# Mutations in a nanobody designed against a Shewanella ABM domain-containing protein

Target, an ABM domain-containing protein from Shewanella: MKITVFAQIKAHSGQSDALFNILKQLVSDTHTEAGCVEYTLHRSLDNANHFWMYEVWQSQAALDAHMASHHFNAFVVASEALVEKVEIHKSYAC

Starting nanobody (both chains numbered sequentially): QVQLQESGGGLVQPGGSLRLSCAASGFTLSEYWMYWVRQAPEKGLEWVSTIADRSNNTYYKDSVKGRFTVSRDNAKNTLYLQMNSLKPEDAAQYYCARPEDGSFLLKYRGQGTQVTVSS

The predicted pose of the binder on its target:
Amino acid sequence: MKITVFAQIKAHSGQSDALFNILKQLVSDTHTEAGCVEYTLHRSLDNANHFWMYEVWQSQAALDAHMASHHFNAFVVASEALVEKVEIHKSYAC
Amino acid sequence: QVQLQESGGGLVQPGGSLRLSCAASGFTLSEYWMYWVRQAPEKGLEWVSTIADRSNNTYYKDSVKGRFTVSRDNAKNTLYLQMNSLKPEDAAQYYCARPEDGSFLLKYRGQGTQVTVSS
């Protein structure tokens, strides 16, 4: 069953450009994963410090493989000082 | 209250071994993806190892793969990092980390434990 993820990622004030750069790299690396159906970065029209990642994964196993990947784990550590808040919502398309 | 306490660091010679422990309280370890990260002097945080929730699948940075093993003991609510064949580049302060709920942010870490590898 495909899994849809909506992730809101809010940068610390003054860090949004640095965060944007590492998010772009994460998008590029994530597209190399066989289980990745969709992985699209969005920047909020209301607040340039706010980002959304729209993701579709072929299965829970594909999402777990993403969470296990070197590029995701490196991103998690690299983003720690740049990100104020993250909210992740998992769903399925009806 | 979520708390993490690392221990087991020390001084070893190159090629030596150490086993790090991370005692967790205020939450059930097996319900979370747990991380080992490290920081050398004047460097940023570096990812070392991850253990998945429930499945206990383990993942490693390439440079430590085959030398380090992450595991957990659910009865003791304790995470471990077995470090073998240690190299000078492994010297760092080591932290276990847990993400914030509904997030990837590694909000929870202990004070860390120092690993020193002397030549």
């Amino acid at each position: 069953m495909k899994i849809t993820v909506f992730a809101q990622i809010k940068a610390h004030s003054g860090q949004s450009d640095a965060l944007f750069n590492i998010l772009k790299q994460l998008v590029s690396d994530t597209h190399t994963e066989a289980g990745c159906v969709e992985y699209t970065l969005h920047r909020s029209l209301d607040n340039a410090n706010h980002f959304w990642m729209y993701e579709v994964w072929q299965s829970q196993a594909a999402l777990d493989a993403h969470m296990a990947s070197h590029h995701f784990n490196a991103f998690v550590v690299a983003s720690e000082a740049l990100v104020e808040k993250v909210e992740i919502h998992k769903s399925y398309a009806c | 209250q979520v708390q993490l306490q690392e221990s087991g660091g020390g001084l070893v010679q190159p090629g030596g071994s150490l086993r790090l422990s991370c005692a967790a309280s205020g939450f059930t370890l097996s319900e979370y993806w747990m991380y080992w990260v490290r920081q050398a002097p004047e460097k940023g945080l570096e990812w070392v190892s991850t253990i998945a929730d429930r499945s206990n699948n383990t993942y490693y940075k390439d440079s430590v793969k085959g030398r380090f093993t992450v595991s957990r003991d659910n009865a003791k609510n304790t995470l471990y990092l077995q470090m073998n064949s240690l190299k000078p580049e492994d010297a760092a302060q080591y932290y276990c980390a847990r993400p914030e709920d509904g997030s990837f942010l590694l909000k929870y870490r202990g004070q860390g434990t120092q690993v020193t590898v002397s030549s």

Every structure and binding change described here is a computed prediction, not a measurement.

1. Swap in S103M and the nanobody ends up a far weaker predicted binder than the starting design, which remains the template. In CDR3, S103 rests against target V86, and methionine also reaches E87. However, binder G102 loses its backbone hydrogen bond with target I88, and binder F104 trades target I9 for I88. The longer side chain may push the loop out of alignment with this target strand.

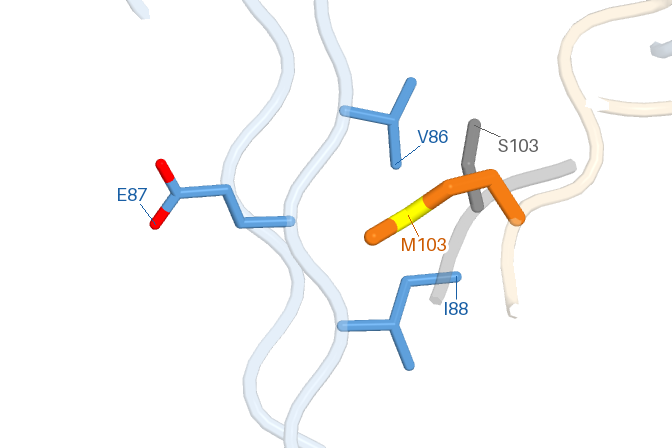
S103M beside target V86, E87 and I88, with the old side chain gray, the new one orange and target residues blue. In every panel, a dashed line is a polar contact in that particular model; the discussion ignores those that don't recur across predictions.

2. Judged against the template, the L106M design's predicted hold on the target is neither firmer nor looser. Either side chain at this CDR3 position lies against V76 in a target helix, suggesting that two hydrophobic residues of similar size serve equally well. The template keeps leucine.

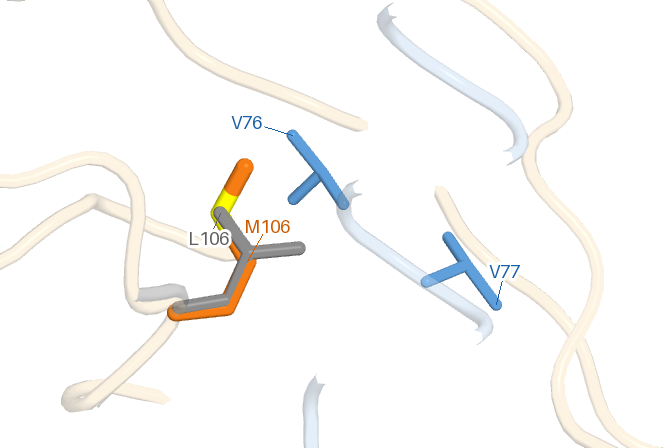
L106M with target V76 and V77.

3. Following E31D and G102N, the complex shows improved predicted binding, and this design becomes the template. CDR1 residue 31 has no stable target contact before or after, while N102 in CDR3 preserves glycine's backbone hydrogen bond with target I88. The contacts do not explain the gain, and neither mutation can be credited alone.

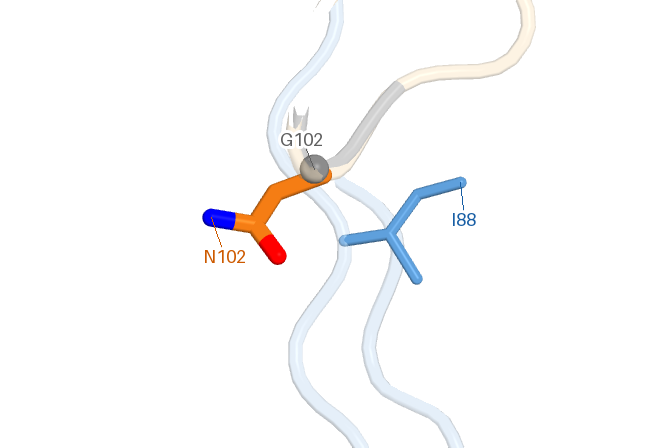
G102N with target I88.

4. For the binder carrying D53P, N56D and N57D, predicted association is favored over the template, and all three mutations are carried forward. These CDR2 positions make no lasting target contact in either form, but binder Y35 now lies against target N73 and V76. An indirect effect is plausible, perhaps through loop stiffness or charge, although the individual contributions are unresolved.

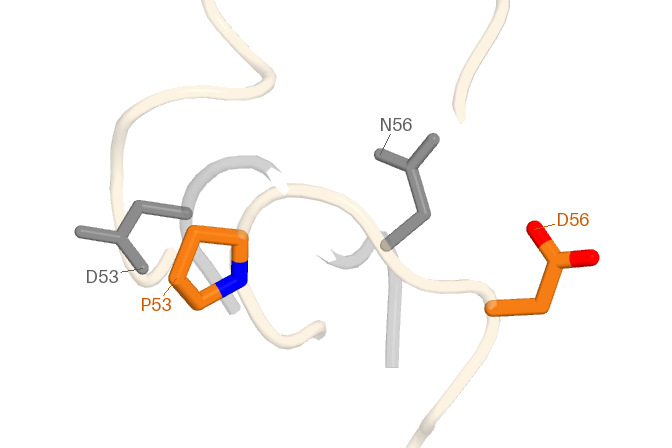
D53P and N56D, with no target residue near enough to draw.

5. S103T and F104D on the binder send predicted binding sharply down, and neither is kept. In the template, S103 touches target V86, and F104 sits among the hydrophobic target residues I9, F75, V76 and V86. The mutant cannot be placed reliably, so its contacts are unknown. Burying a carboxylate there is probably costly, but threonine may also contribute.

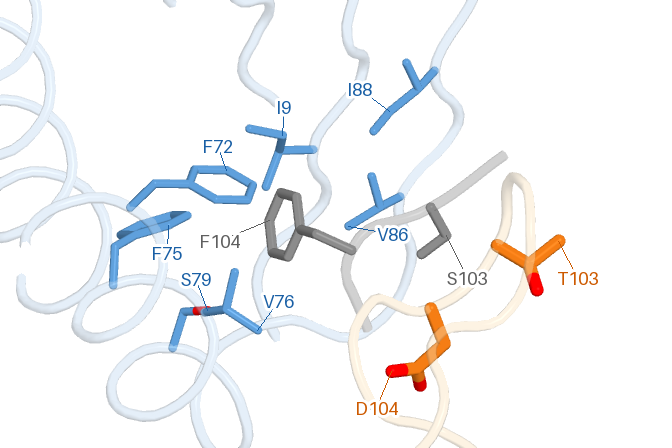
F104D and S103T, drawn in the template's pose near target I9, F72, F75, V76 and V86.

6. Swap in S30N and the nanobody is predicted to bind much like the template, which stays unchanged. Neither serine nor asparagine at this CDR1 position engages the target consistently, in keeping with a neutral exchange of small polar residues.

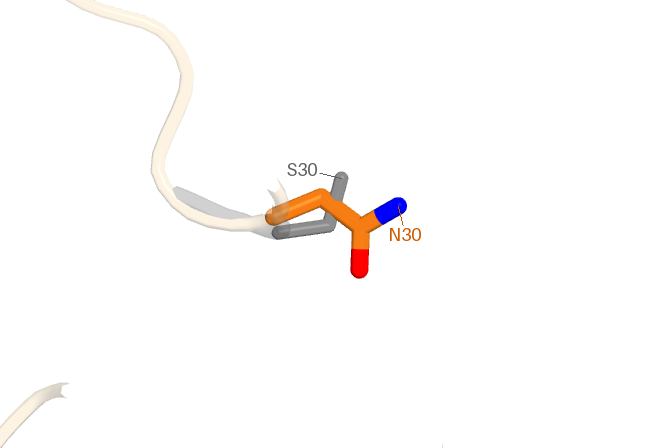
S30N, with no target residue within drawing range.

7. Judged against the template, the N102V design's modelled hold is looser, so asparagine stays. The backbone hydrogen bond with target I88 dwindles to a glancing contact, although binder F104 gains target F72 and binder L106 gains target V77. Glycine and asparagine both tolerate backbone conformations that β-branched valine disfavors, which may explain why they support the bond.

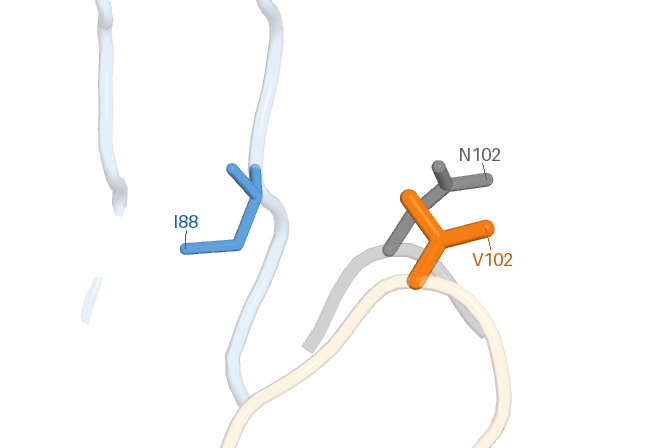
N102V with target I88.

8. Following F104S, the complex shows impaired predicted binding, and the mutation is dropped. Phenylalanine nestles against target I9, F75, V76 and V86, whereas serine only grazes F72, V76, V86 and I88. Binder S103 gains a hydrogen bond to the target V86 backbone, apparently too little to offset an underfilled hydrophobic pocket.

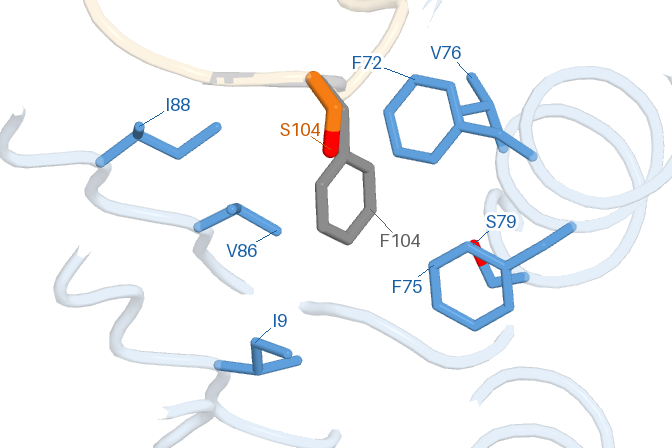
F104S among target I9, F72, F75, V76, V86 and I88.

9. For the binder carrying S103R, predicted association is strongly disfavored relative to the template, which keeps serine. Arginine leaves target V86 for M67, and binder N102 loses its backbone bond with target I88. New contacts do not compensate: the binder Y60 backbone hydrogen-bonds to target H70, and binder F104 reaches target F72 and I88. As with methionine, a long side chain seems to disturb the pairing of loop and strand.

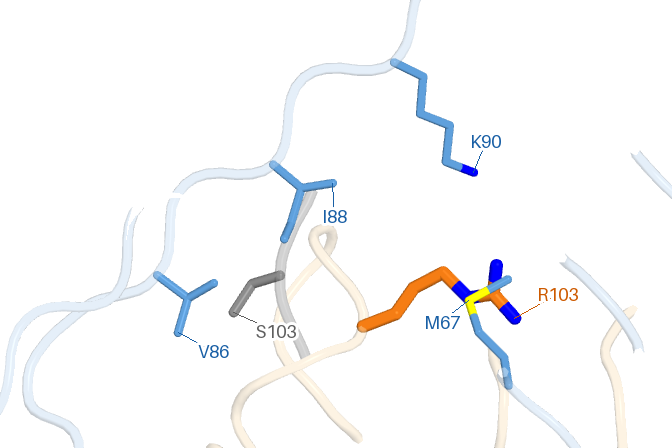
S103R with target M67, V86, I88 and K90.

10. T58G on the binder moves predicted binding up, and this design becomes the template. Neither residue at this CDR2 position has a persistent target contact, so the contacts offer no explanation. Glycine might let the backbone relax beside binder Y59, which touches target A68.

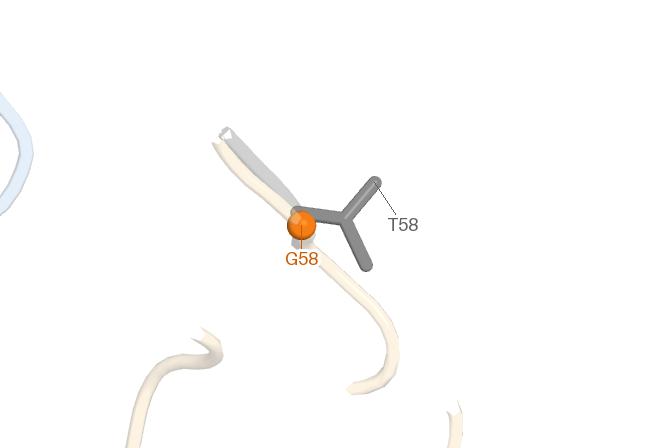
T58G, with no target residue close enough to show.

11. Swap in A52K and P53R and the nanobody is expected to bind about as well as the template, so neither is adopted. Both CDR2 positions previously lack stable target contacts. K52 now lies against target D64 and forms a salt bridge with it, while R53 brings positive charge near target K90. The attraction and repulsion may cancel.

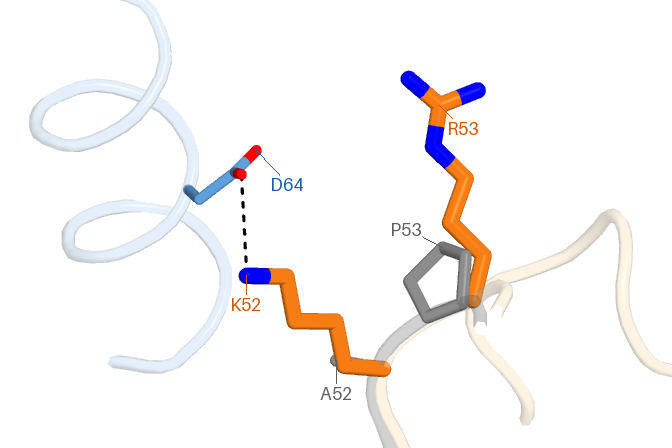
A52K and P53R with target D64.

12. Judged against the template, the design with Y35D and L105D has a far looser predicted hold and is set aside. Y35 in CDR1 normally hydrogen-bonds to target N73 and leans on N73 and V76, while L105 in CDR3 covers target V83, K85 and V86. No dependable arrangement emerges for the mutant complex. Short, charged side chains probably replace this packing poorly, though either mutation could dominate the loss.

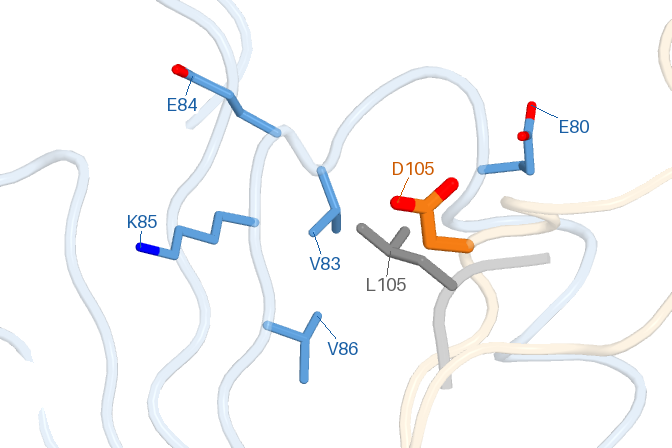
L105D, drawn in the template's pose near target E80, V83, E84, K85 and V86.

13. Following W33R and F104D, the complex shows impaired computed binding, and the template stands. W33 in CDR1 spans target D64, M67 and A68, of which arginine retains only M67. D104 touches target F72 and I88 in place of phenylalanine's partners, and binder L105 loses target K85. Meanwhile, binder V37 and W47 gain target V77 and A74, respectively, and binder S103 hydrogen-bonds to the target V86 backbone. The lost aromatic packing probably outweighs these additions.

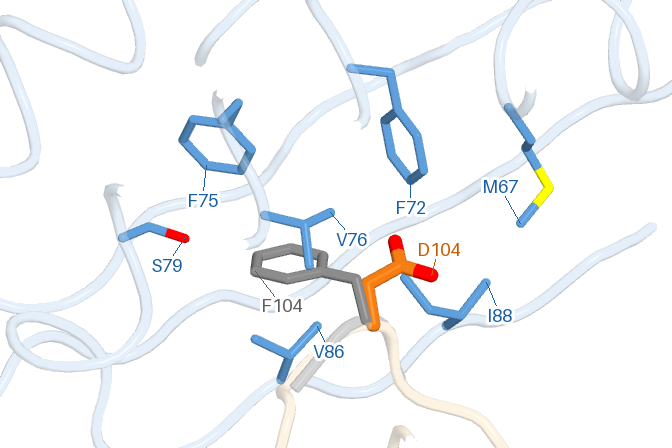
F104D among target M67, F72, F75, V76, V86 and I88.

14. For the binder carrying L29V and S30N, predicted association is on par with the template, and neither mutation is retained. Both CDR1 positions remain without regular target contacts, consistent with the neutral result for S30N alone.

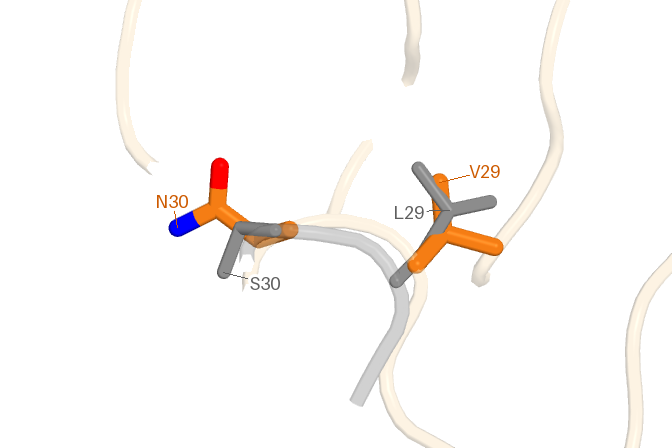
L29V and S30N, with no target residue near enough to draw.

15. W33S, T50L and Y59F on the binder bring predicted binding far down, leaving the template unchanged. S33 gives up tryptophan's contacts with target D64, M67 and A68. In CDR2, L50 touches target A68 but loses threonine's hydrogen bond to target N73, while F59 stays on A68. Binder Y35 also loses target V76. Reduced helix coverage and the missing hydrogen bond are both plausible causes.

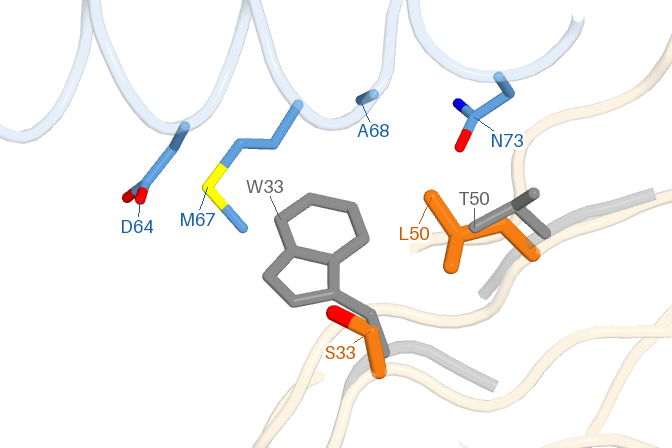
T50L and W33S with target D64, M67, A68 and N73.

16. Swap in T50K and Y59G and the nanobody ends up a far weaker predicted binder, so both are discarded. K50 still hydrogen-bonds to target N73 and adds packing and a hydrogen bond to the backbone at target M67. However, G59 scarcely reaches target A68, where tyrosine rested, and binder W47 loses target V77. Removing the ring, crowding the interface with lysine, or both may be responsible.

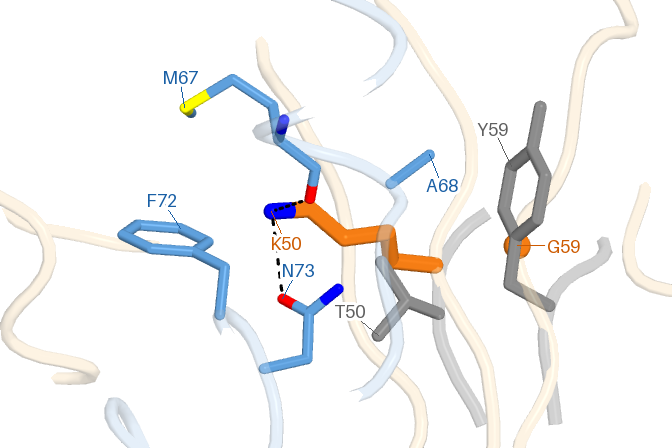
T50K and Y59G with target M67, A68, F72 and N73.

The best design overall is design 10, which carries E31D, D53P, N56D, N57D, T58G and G102N. It has a confidently modelled interface and is predicted to bind far better than the starting nanobody.

Final sequence: QVQLQESGGGLVQPGGSLRLSCAASGFTLSDYWMYWVRQAPEKGLEWVSTIAPRSDDGYYKDSVKGRFTVSRDNAKNTLYLQMNSLKPEDAAQYYCARPEDNSFLLKYRGQGTQVTVSS

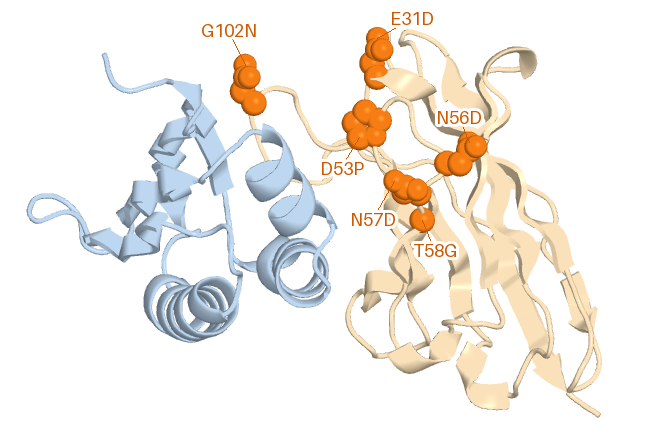
The whole final complex, with the target pale blue, the binder pale orange and side chains that differ from the start as orange spheres.

Against this target, the predictions favor a CDR3 that pairs its backbone with target I88 and covers the neighboring hydrophobic surface. In the binder, this means asparagine or glycine at 102, a small serine at 103, and phenylalanine at 104 against target I9, F75, V76 and V86. Binder L105 covers target V83, K85 and V86, while either leucine or methionine at 106 suits target V76.

Along the target helices, the favored binder places aromatic W33 over target D64, M67 and A68, with binder Y59 also on A68. Binder Y35 and T50 offer hydroxyl groups to target N73. Support for these four residues comes only from combined mutations. In the unvaried binder framework, L45 and W47 meet target V77, W47 also touches target H70 and N73, and R109 forms a salt bridge with target E80.

The predictions disfavor valine at binder position 102, long side chains at 103, small polar or acidic residues at 104, and combinations that strip aromatic rings from the helix contacts. Added hydrogen bonds or salt bridges do not ensure improvement. The predicted gains all come from loop mutations, mostly outside direct contact, that leave the hydrophobic core of the interface and its backbone pairing in place.